Side-chain replacements in a minibinder for a GAF domain-containing protein

The starting design is a 78-residue minibinder that sets two helices against a largely loop-built surface of its target, a GAF domain-containing protein from a Chloroflexota bacterium.

Target: MINSPAEDKVLTTLRSNLQSPISNLLGLLAATLHDNFPHYTGVYIYLLEGETLVLGPYRGRPTEHTRIPIGAGICGRAARVKETVVVDDVNADAEYIACSLQTRSEIVVPIMRDGRVFGEIDIDSDAPAAFTARDREFLEEIARLLALIWG

Starting design: SIRAEIAEIQRKKQKLSDRFAQLIAQKREVRRQKAANPENGAEFQREIQVIEYQMRILVKEMGALNREEDRLRALLAQ

Structure prediction before any mutation:
């Protein structure tokens, strides 16, 4: 499987900065994903602190959801089930909590190791069904890299 | 025409998005007032709940507009 140029750019950027403090790396990740994937309308990194997902670095529209209980929303669902959640139409998802009416689809990828969730990569798109199996595989690889250095 | 109908839907969607942004700003202000006036916390919380109800109405309306736009764009693709 050959990475696209955009995928290569993101992965190269991350691998070149693995020695950086994790907070700086997460900021770089949000910017790089947002800037290199037109359908990644908003990229939000959440950190799991206790049972609350706390907004870290992001690129996109400002959000009211700076602290999300693990029991709430699509982000809470991904943390509870410990799996990637892909939502092709957010307006059909019962757990969706809107921060913008423009959003049509969302993917949430937990950053985790050994069954323990450290945080999540939360990407929304103004395009419906924007996230393919390839997007999921790519973002899960990023999450695995982050999980190796978390902590 | 189908293109004209889509343009009208886009105008309606923009109006809903603008109203939603106004509600977000109102909710932020009420939350600030609640934090500054804890003795009236329940009253401010009720105001927040009204705003959130209004926001949910806009989400429902946007969903309907999105479904109609998707239908019209599928017709253009034929």
């Amino acid at each position: 499987m050959i990475n696209s140029p955009a995928e290569d750019k993101v992965l190269t950027t991350l691998r070149s900065n693995l020695q950086s403090p994790i907070s700086n790396l997460l900021g770089l990740l949000a910017a790089t994903l947002h800037d290199n994937f037109p359908h990644y309308t908003g990229v939000y990194i959440y950190l799991l602190e206790g049972e609350t997902l706390v907004l870290g670095p992001y690129r996109g529209r400002p959000t009211e959801h700076t602290r999300i209980p693990i029991g709430a929303g699509i982000c809470g669902r991904a943390a509870r089930v410990k799996e990637t959640v892909v939502v092709d139409d957010v307006n059909a998802d019962a757990e969706y909590i809107a921060c913008s009416l423009q959003t049509r689809s969302e993917i949430v990828v937990p950053i985790m190791r050994d069954g323990r969730v450290f945080g999540e990569i939360d990407i929304d798109s103004d395009a419906p069904a924007a996230f393919t199996a390839r997007d999921r595989e790519f973002l899960e690889e990023i999450a695995r890299l982050l999980a190796l250095i978390w902590g | 025409s189908i293109r004209a109908e889509i343009a009208e839907i886009q105008r309606k969607k923009q109006k809903l998005s603008d109203r939603f942004a106004q509600l977000i700003a109102q909710k932020r202000e009420v939350r600030r007032q609640k934090a500054a006036n804890p003795e009236n916390g329940a009253e401010f919380q009720r105001e927040i709940q009204v705003i959130e109800y209004q926001m949910r109405i806009l989400v429902k309306e946007m969903g309907a507009l999105n479904r109609e736009e998707d239908r019209l764009r599928a017709l253009l693709a034929q």

On binder helix 1, Phe20 lies against the target loop from Ala98 to Leu101, Arg31 forms a salt bridge with target Glu64, and Lys13 sits near the like-charged target Arg104. On helix 2, Val59 and Met62 touch target Leu101, while Asn66 rests against Arg104 and Asp70 pairs with its charge. Every structure and binding outcome here is predicted by computer, and none is measured. Each mutant is built on and compared with the reference, the best design up to that point.

1. What does Val59→Phe, on helix 2, do? Computed binding goes up sharply. Valine reached only target Leu101, whereas the ring also meets Asn91, Tyr96 and Ala98, and binder Asn66 gains a hydrogen bond to Asn91. The larger hydrophobic group probably covers surface that valine left open. This mutant becomes the reference.

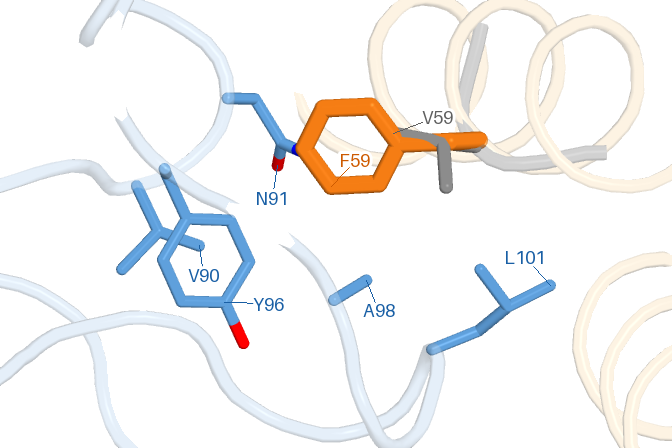
Val59→Phe beside target Val90, Asn91, Tyr96, Ala98 and Leu101, with the old side chain gray, the new one orange and target residues blue. Each close-up shows one of several predicted models, with close polar atoms joined by dashes; only those that persist from model to model count as bonds in the text.

2. How does Phe59→Trp compare? It comes out behind in the prediction. Tryptophan keeps target Asn91, Tyr96 and Leu101 but loses Ala98, suggesting that the double ring fits this patch less well. Phe59 stays.

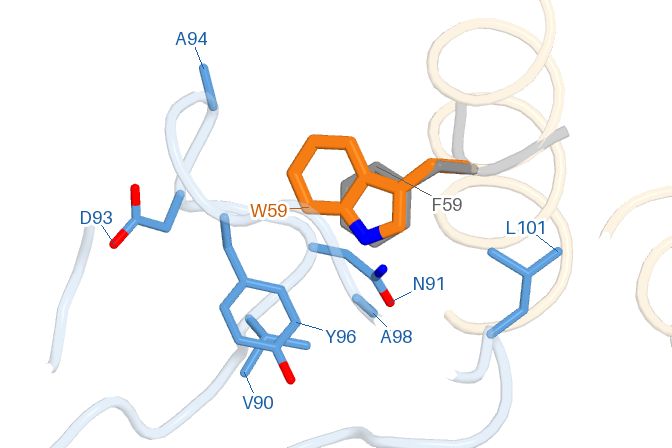
Phe59→Trp with target Val90, Asn91, Asp93, Ala94, Tyr96, Ala98 and Leu101.

3. What follows from Asn66→Asp, on helix 2? Computed binding goes down steeply. Asparagine hydrogen-bonded to target Asn91 and lay against Arg104; the mutant cannot be placed reliably on the target. An acid might seem suited to a neighboring arginine, but aspartate lacks the amide's hydrogen-bond donor, which may be what Asn91 needs.

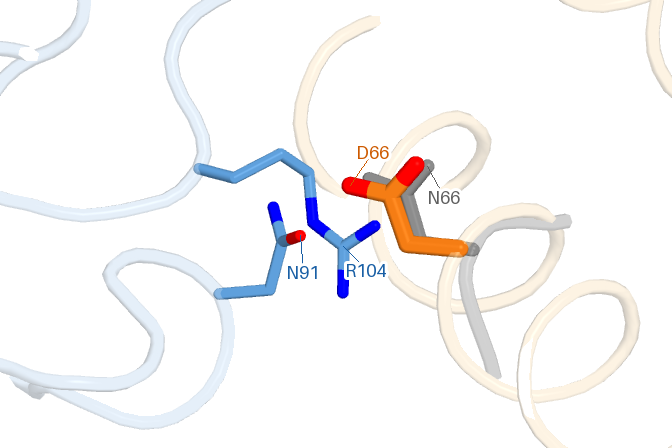
Asn66→Asp, laid onto the earlier design's pose, with target Asn91 and Arg104.

4. Does Ile24→Thr, on helix 1, make a difference? Computed binding stays about level. Both side chains touch target Glu64. Binder Lys27 and Arg31 lose their salt bridges to that glutamate while Arg28 gains one, which may partly compensate. The reference keeps Ile24.

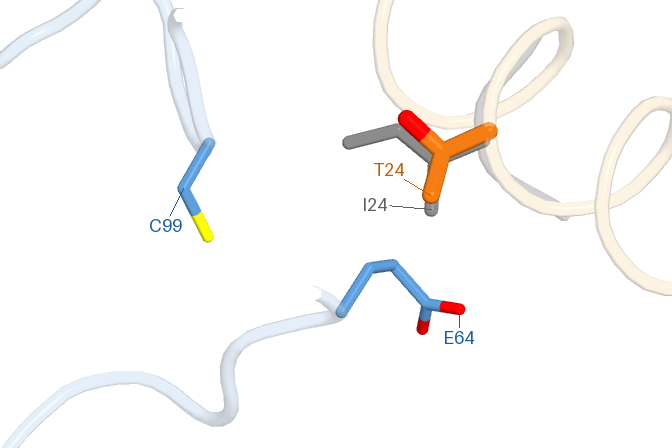
Ile24→Thr near target Glu64 and Cys99.

5. How does Met62→Phe, on helix 2, fare? The mutant falls behind in the prediction. The ring touches target Leu101, as methionine did, but binder Phe20 loses target Ser100, and Arg28 takes over from Lys27 in pairing with Glu64. The rigid bulk may disturb nearby packing without reaching anything new.

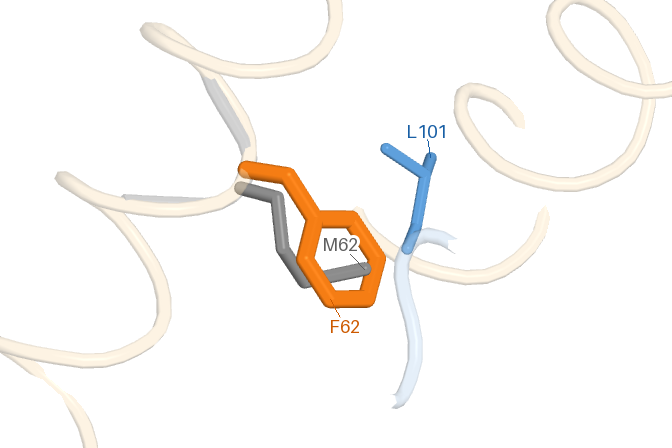
Met62→Phe next to target Leu101.

6. What happens with Phe20→Trp + Phe59→Ile, one on each helix? Computed binding goes down. Trp20 retains target Ala98 and Leu101 but gives up Cys99 and Ser100, and Ile59 no longer reaches Asn91 or Tyr96. Binder Leu58 now rests on Leu101, while Asn66 loses its hydrogen bond to Asn91. Both replaced positions cover less of the target, so either could be responsible.

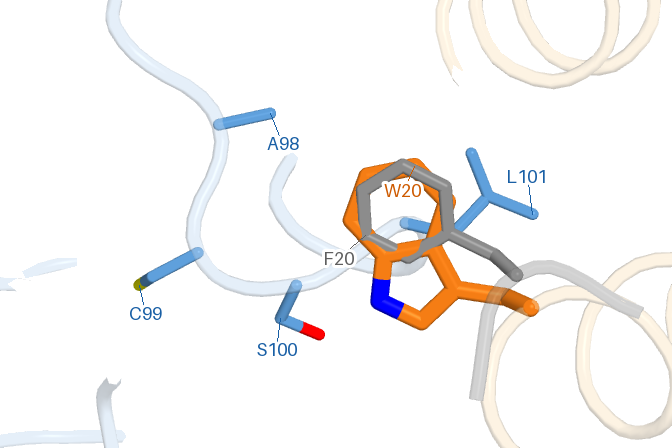
Phe20→Trp against target Ala98, Cys99, Ser100 and Leu101.

7. What is the effect of Phe20→Met? It comes out far behind in the prediction. Phenylalanine spanned target Ala98, Cys99, Ser100 and Leu101, and methionine reaches only Leu101. Both are hydrophobic, so the loop apparently favors the breadth and shape of the phenyl ring over a slender, flexible chain.

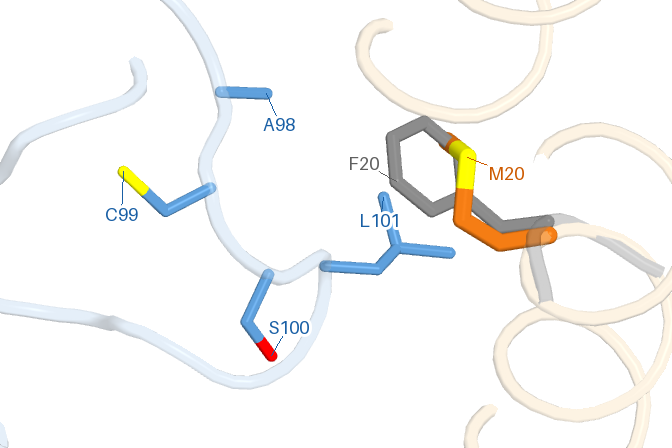
Phe20→Met against target Ala98, Cys99, Ser100 and Leu101.

8. Where does Leu16→Phe + Phe20→Tyr, both on helix 1, leave the design? Computed binding goes down. Position 16 only grazes target Leu101 with either side chain. Tyr20 hydrogen-bonds to the backbone of target Ala98 and still touches Ala98 and Leu101, but loses Cys99 and Ser100. The new bond may not repay the lost packing, though Phe16 could also carry a cost.

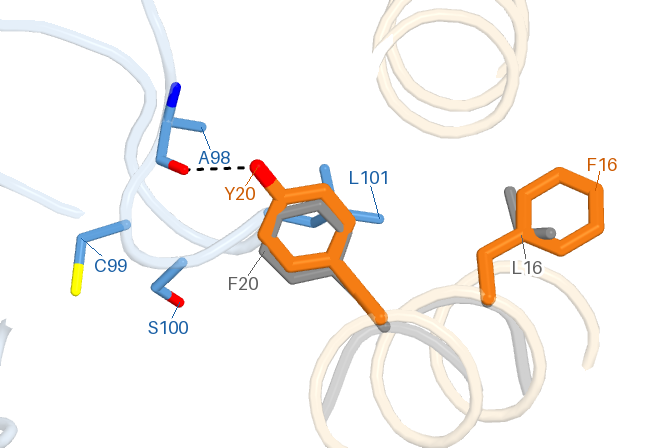
Phe20→Tyr + Leu16→Phe with target Ala98, Cys99, Ser100 and Leu101.

9. What comes of Asp70→Asn, on helix 2? The prediction puts it behind the reference. The salt bridge with target Arg104 becomes a hydrogen bond from a neutral amide. Since the two side chains are similar in size, the missing negative charge is the likely cause.

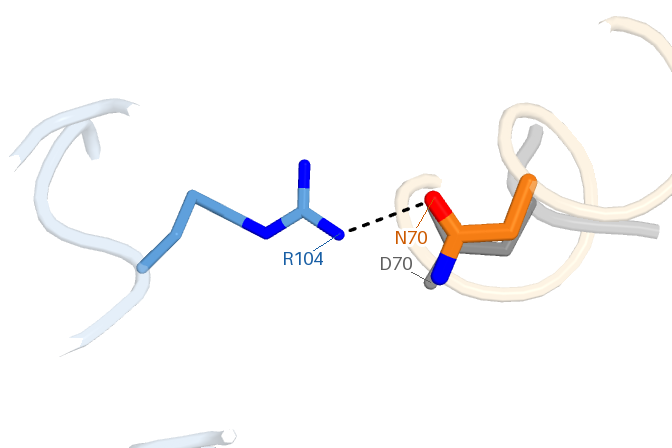
Asp70→Asn facing target Arg104.

10. Does Leu58→Val, on helix 2, matter? Computed binding goes down by a wide margin. Both residues merely brush target Leu101, so their own contacts do not explain it. Elsewhere, binder Phe20 loses target Cys99 and Ser100, and Arg28 replaces Lys27 as a partner of Glu64. Valine is shorter and less suited to helices, and may alter how the binder presents Phe20.

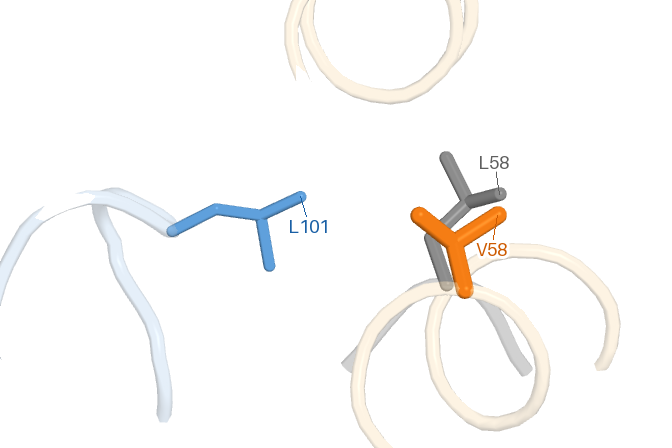
Leu58→Val near target Leu101.

11. How does Asn66→Thr turn out? It lands far behind in the prediction. Asparagine engaged target Asn91 and Arg104, but with threonine no dependable bound arrangement emerges. A short, branched hydroxyl side chain fares badly here, as aspartate did, which points to a need for the amide's particular reach and hydrogen bonding.

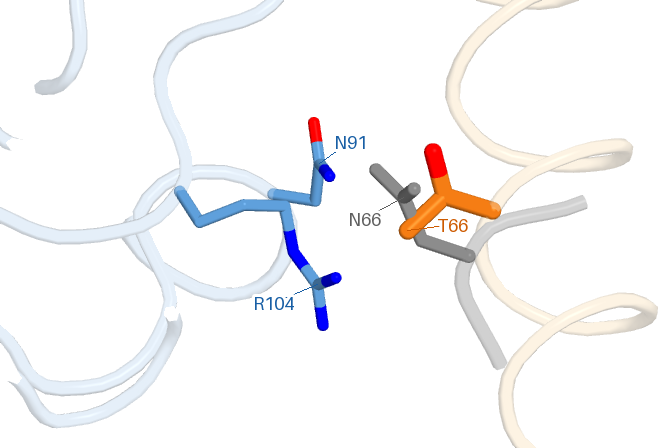
Asn66→Thr with target Asn91 and Arg104.

12. What does Met62→Asn bring? Computed binding goes up. Asparagine keeps methionine's contact with target Leu101 and adds a hydrogen bond to that residue's backbone. Loops often leave backbone groups free to pair, and a compact amide can plausibly use one where neither methionine nor phenylalanine could. Asn62 joins Phe59 in the new reference.

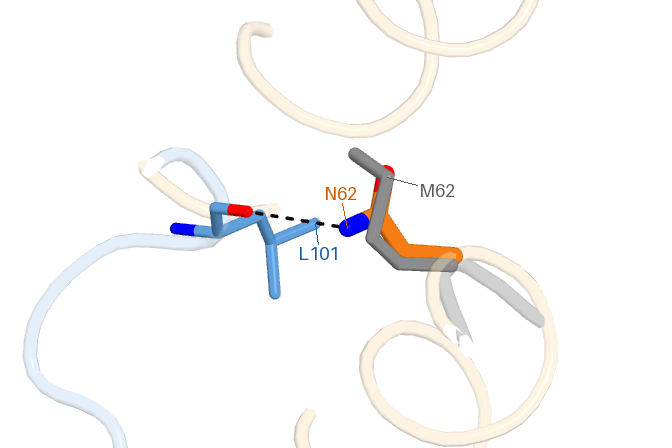
Met62→Asn next to target Leu101.

13. What is the result of Val50→Ala + Met55→Lys, both on helix 2? The pair comes out ahead in the prediction. Neither old residue touched the target consistently, nor does Ala50, but Lys55 forms a salt bridge with target Glu64. Binder Glu52 also ends up near Glu64, a potentially repulsive pairing. The new bridge is the likeliest source of the gain, although neither replacement is tested alone. Both enter the reference.

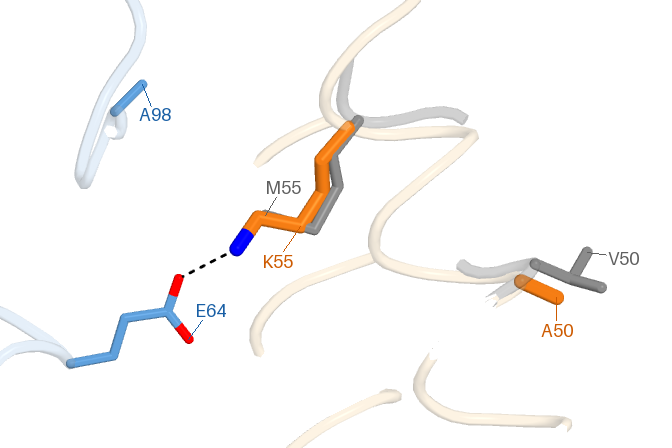
Met55→Lys + Val50→Ala with target Glu64 and Ala98.

14. How does the design respond to Lys55→Gln + Phe59→Trp? Computed binding goes down. Gln55 offers target Glu64 a hydrogen bond in place of a salt bridge. Trp59 keeps Asn91, Tyr96, Ala98 and Leu101 but misses target Val90, which Phe59 reaches in this reference. Binder Arg31 regains its bridge to Glu64, and Glu52 is no longer close to that residue. Tryptophan already did worse alone, so the cost of removing the lysine's charge remains uncertain.

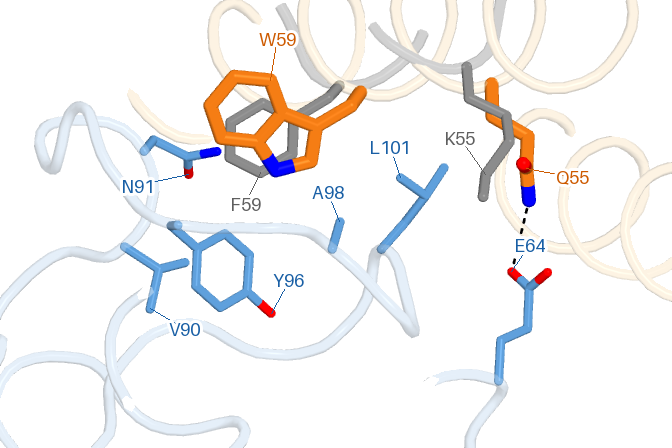
Phe59→Trp + Lys55→Gln with target Glu64, Val90, Asn91, Tyr96, Ala98 and Leu101.

15. What about Phe20→Leu + Asp70→Gln? The mutant trails far behind in the prediction, and its position on the target is too uncertain to assign contacts. It removes both the ring that covered target Ala98 to Leu101 and the charge that paired with Arg104. Earlier mutants suggest that each matters, but their shares cannot be separated here.

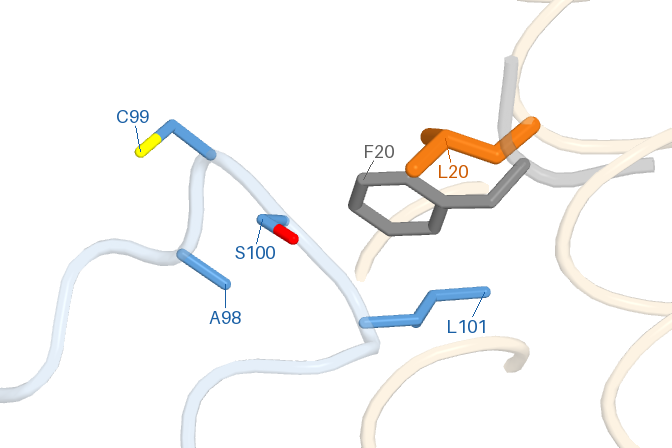
Phe20→Leu against target Ala98, Cys99, Ser100 and Leu101.

16. What does Phe59→Val do in the present reference? Computed binding goes down. The restored valine touches only target Leu101, giving up Val90, Asn91, Tyr96 and Ala98. The ring's broad coverage thus appears to matter even with Asn62 and Lys55 in place, and Phe59 is kept.

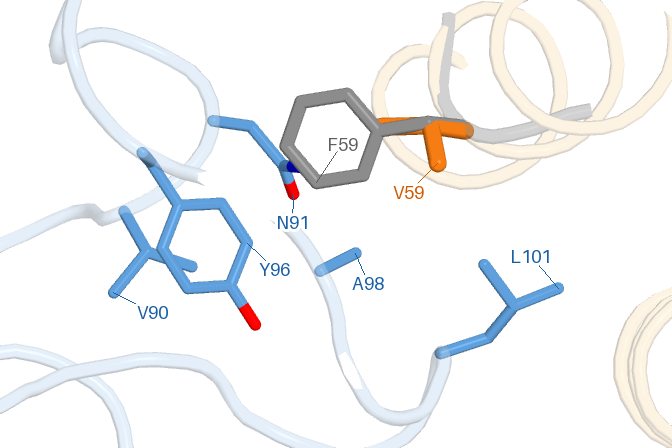
Phe59→Val with target Val90, Asn91, Tyr96, Ala98 and Leu101.

The best design overall is mutant 13, carrying Val50→Ala + Met55→Lys + Val59→Phe + Met62→Asn. It comes out far ahead of the starting design in the prediction, with a confidently modelled interface.

Final design: SIRAEIAEIQRKKQKLSDRFAQLIAQKREVRRQKAANPENGAEFQREIQAIEYQKRILFKENGALNREEDRLRALLAQ

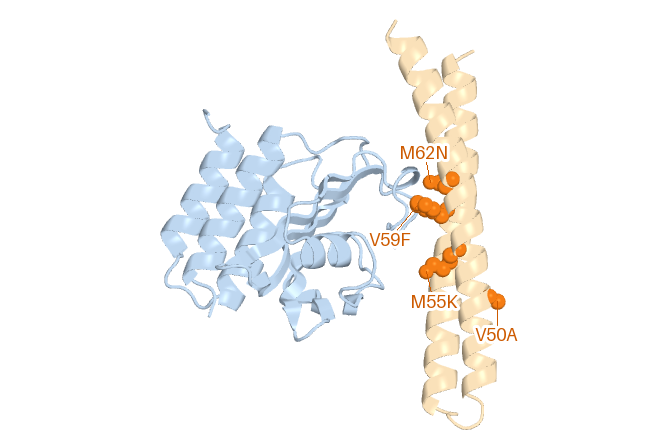
The whole final complex, with the target pale blue, the binder pale orange and the side chains that differ from the start as orange spheres.

Against this target, the predictions favor two phenylalanines at the center: binder Phe20 across the target's Ala98 to Leu101 loop, and Phe59 against Val90, Asn91, Tyr96, Ala98 and Leu101. Around them they favor closely matched polar groups: Asn62 for the Leu101 backbone, Asn66 for Asn91 and Arg104, a negative charge at 70 for Arg104, and probably a positive charge at 55 for Glu64. Position 24 accepts isoleucine or threonine, whereas Leu58 is worth keeping despite its slight contact. The predictions argue against larger rings or aliphatic side chains at 20 and 59, phenylalanine at 62, valine at 58, aspartate or threonine at 66, and a neutral amide at 70.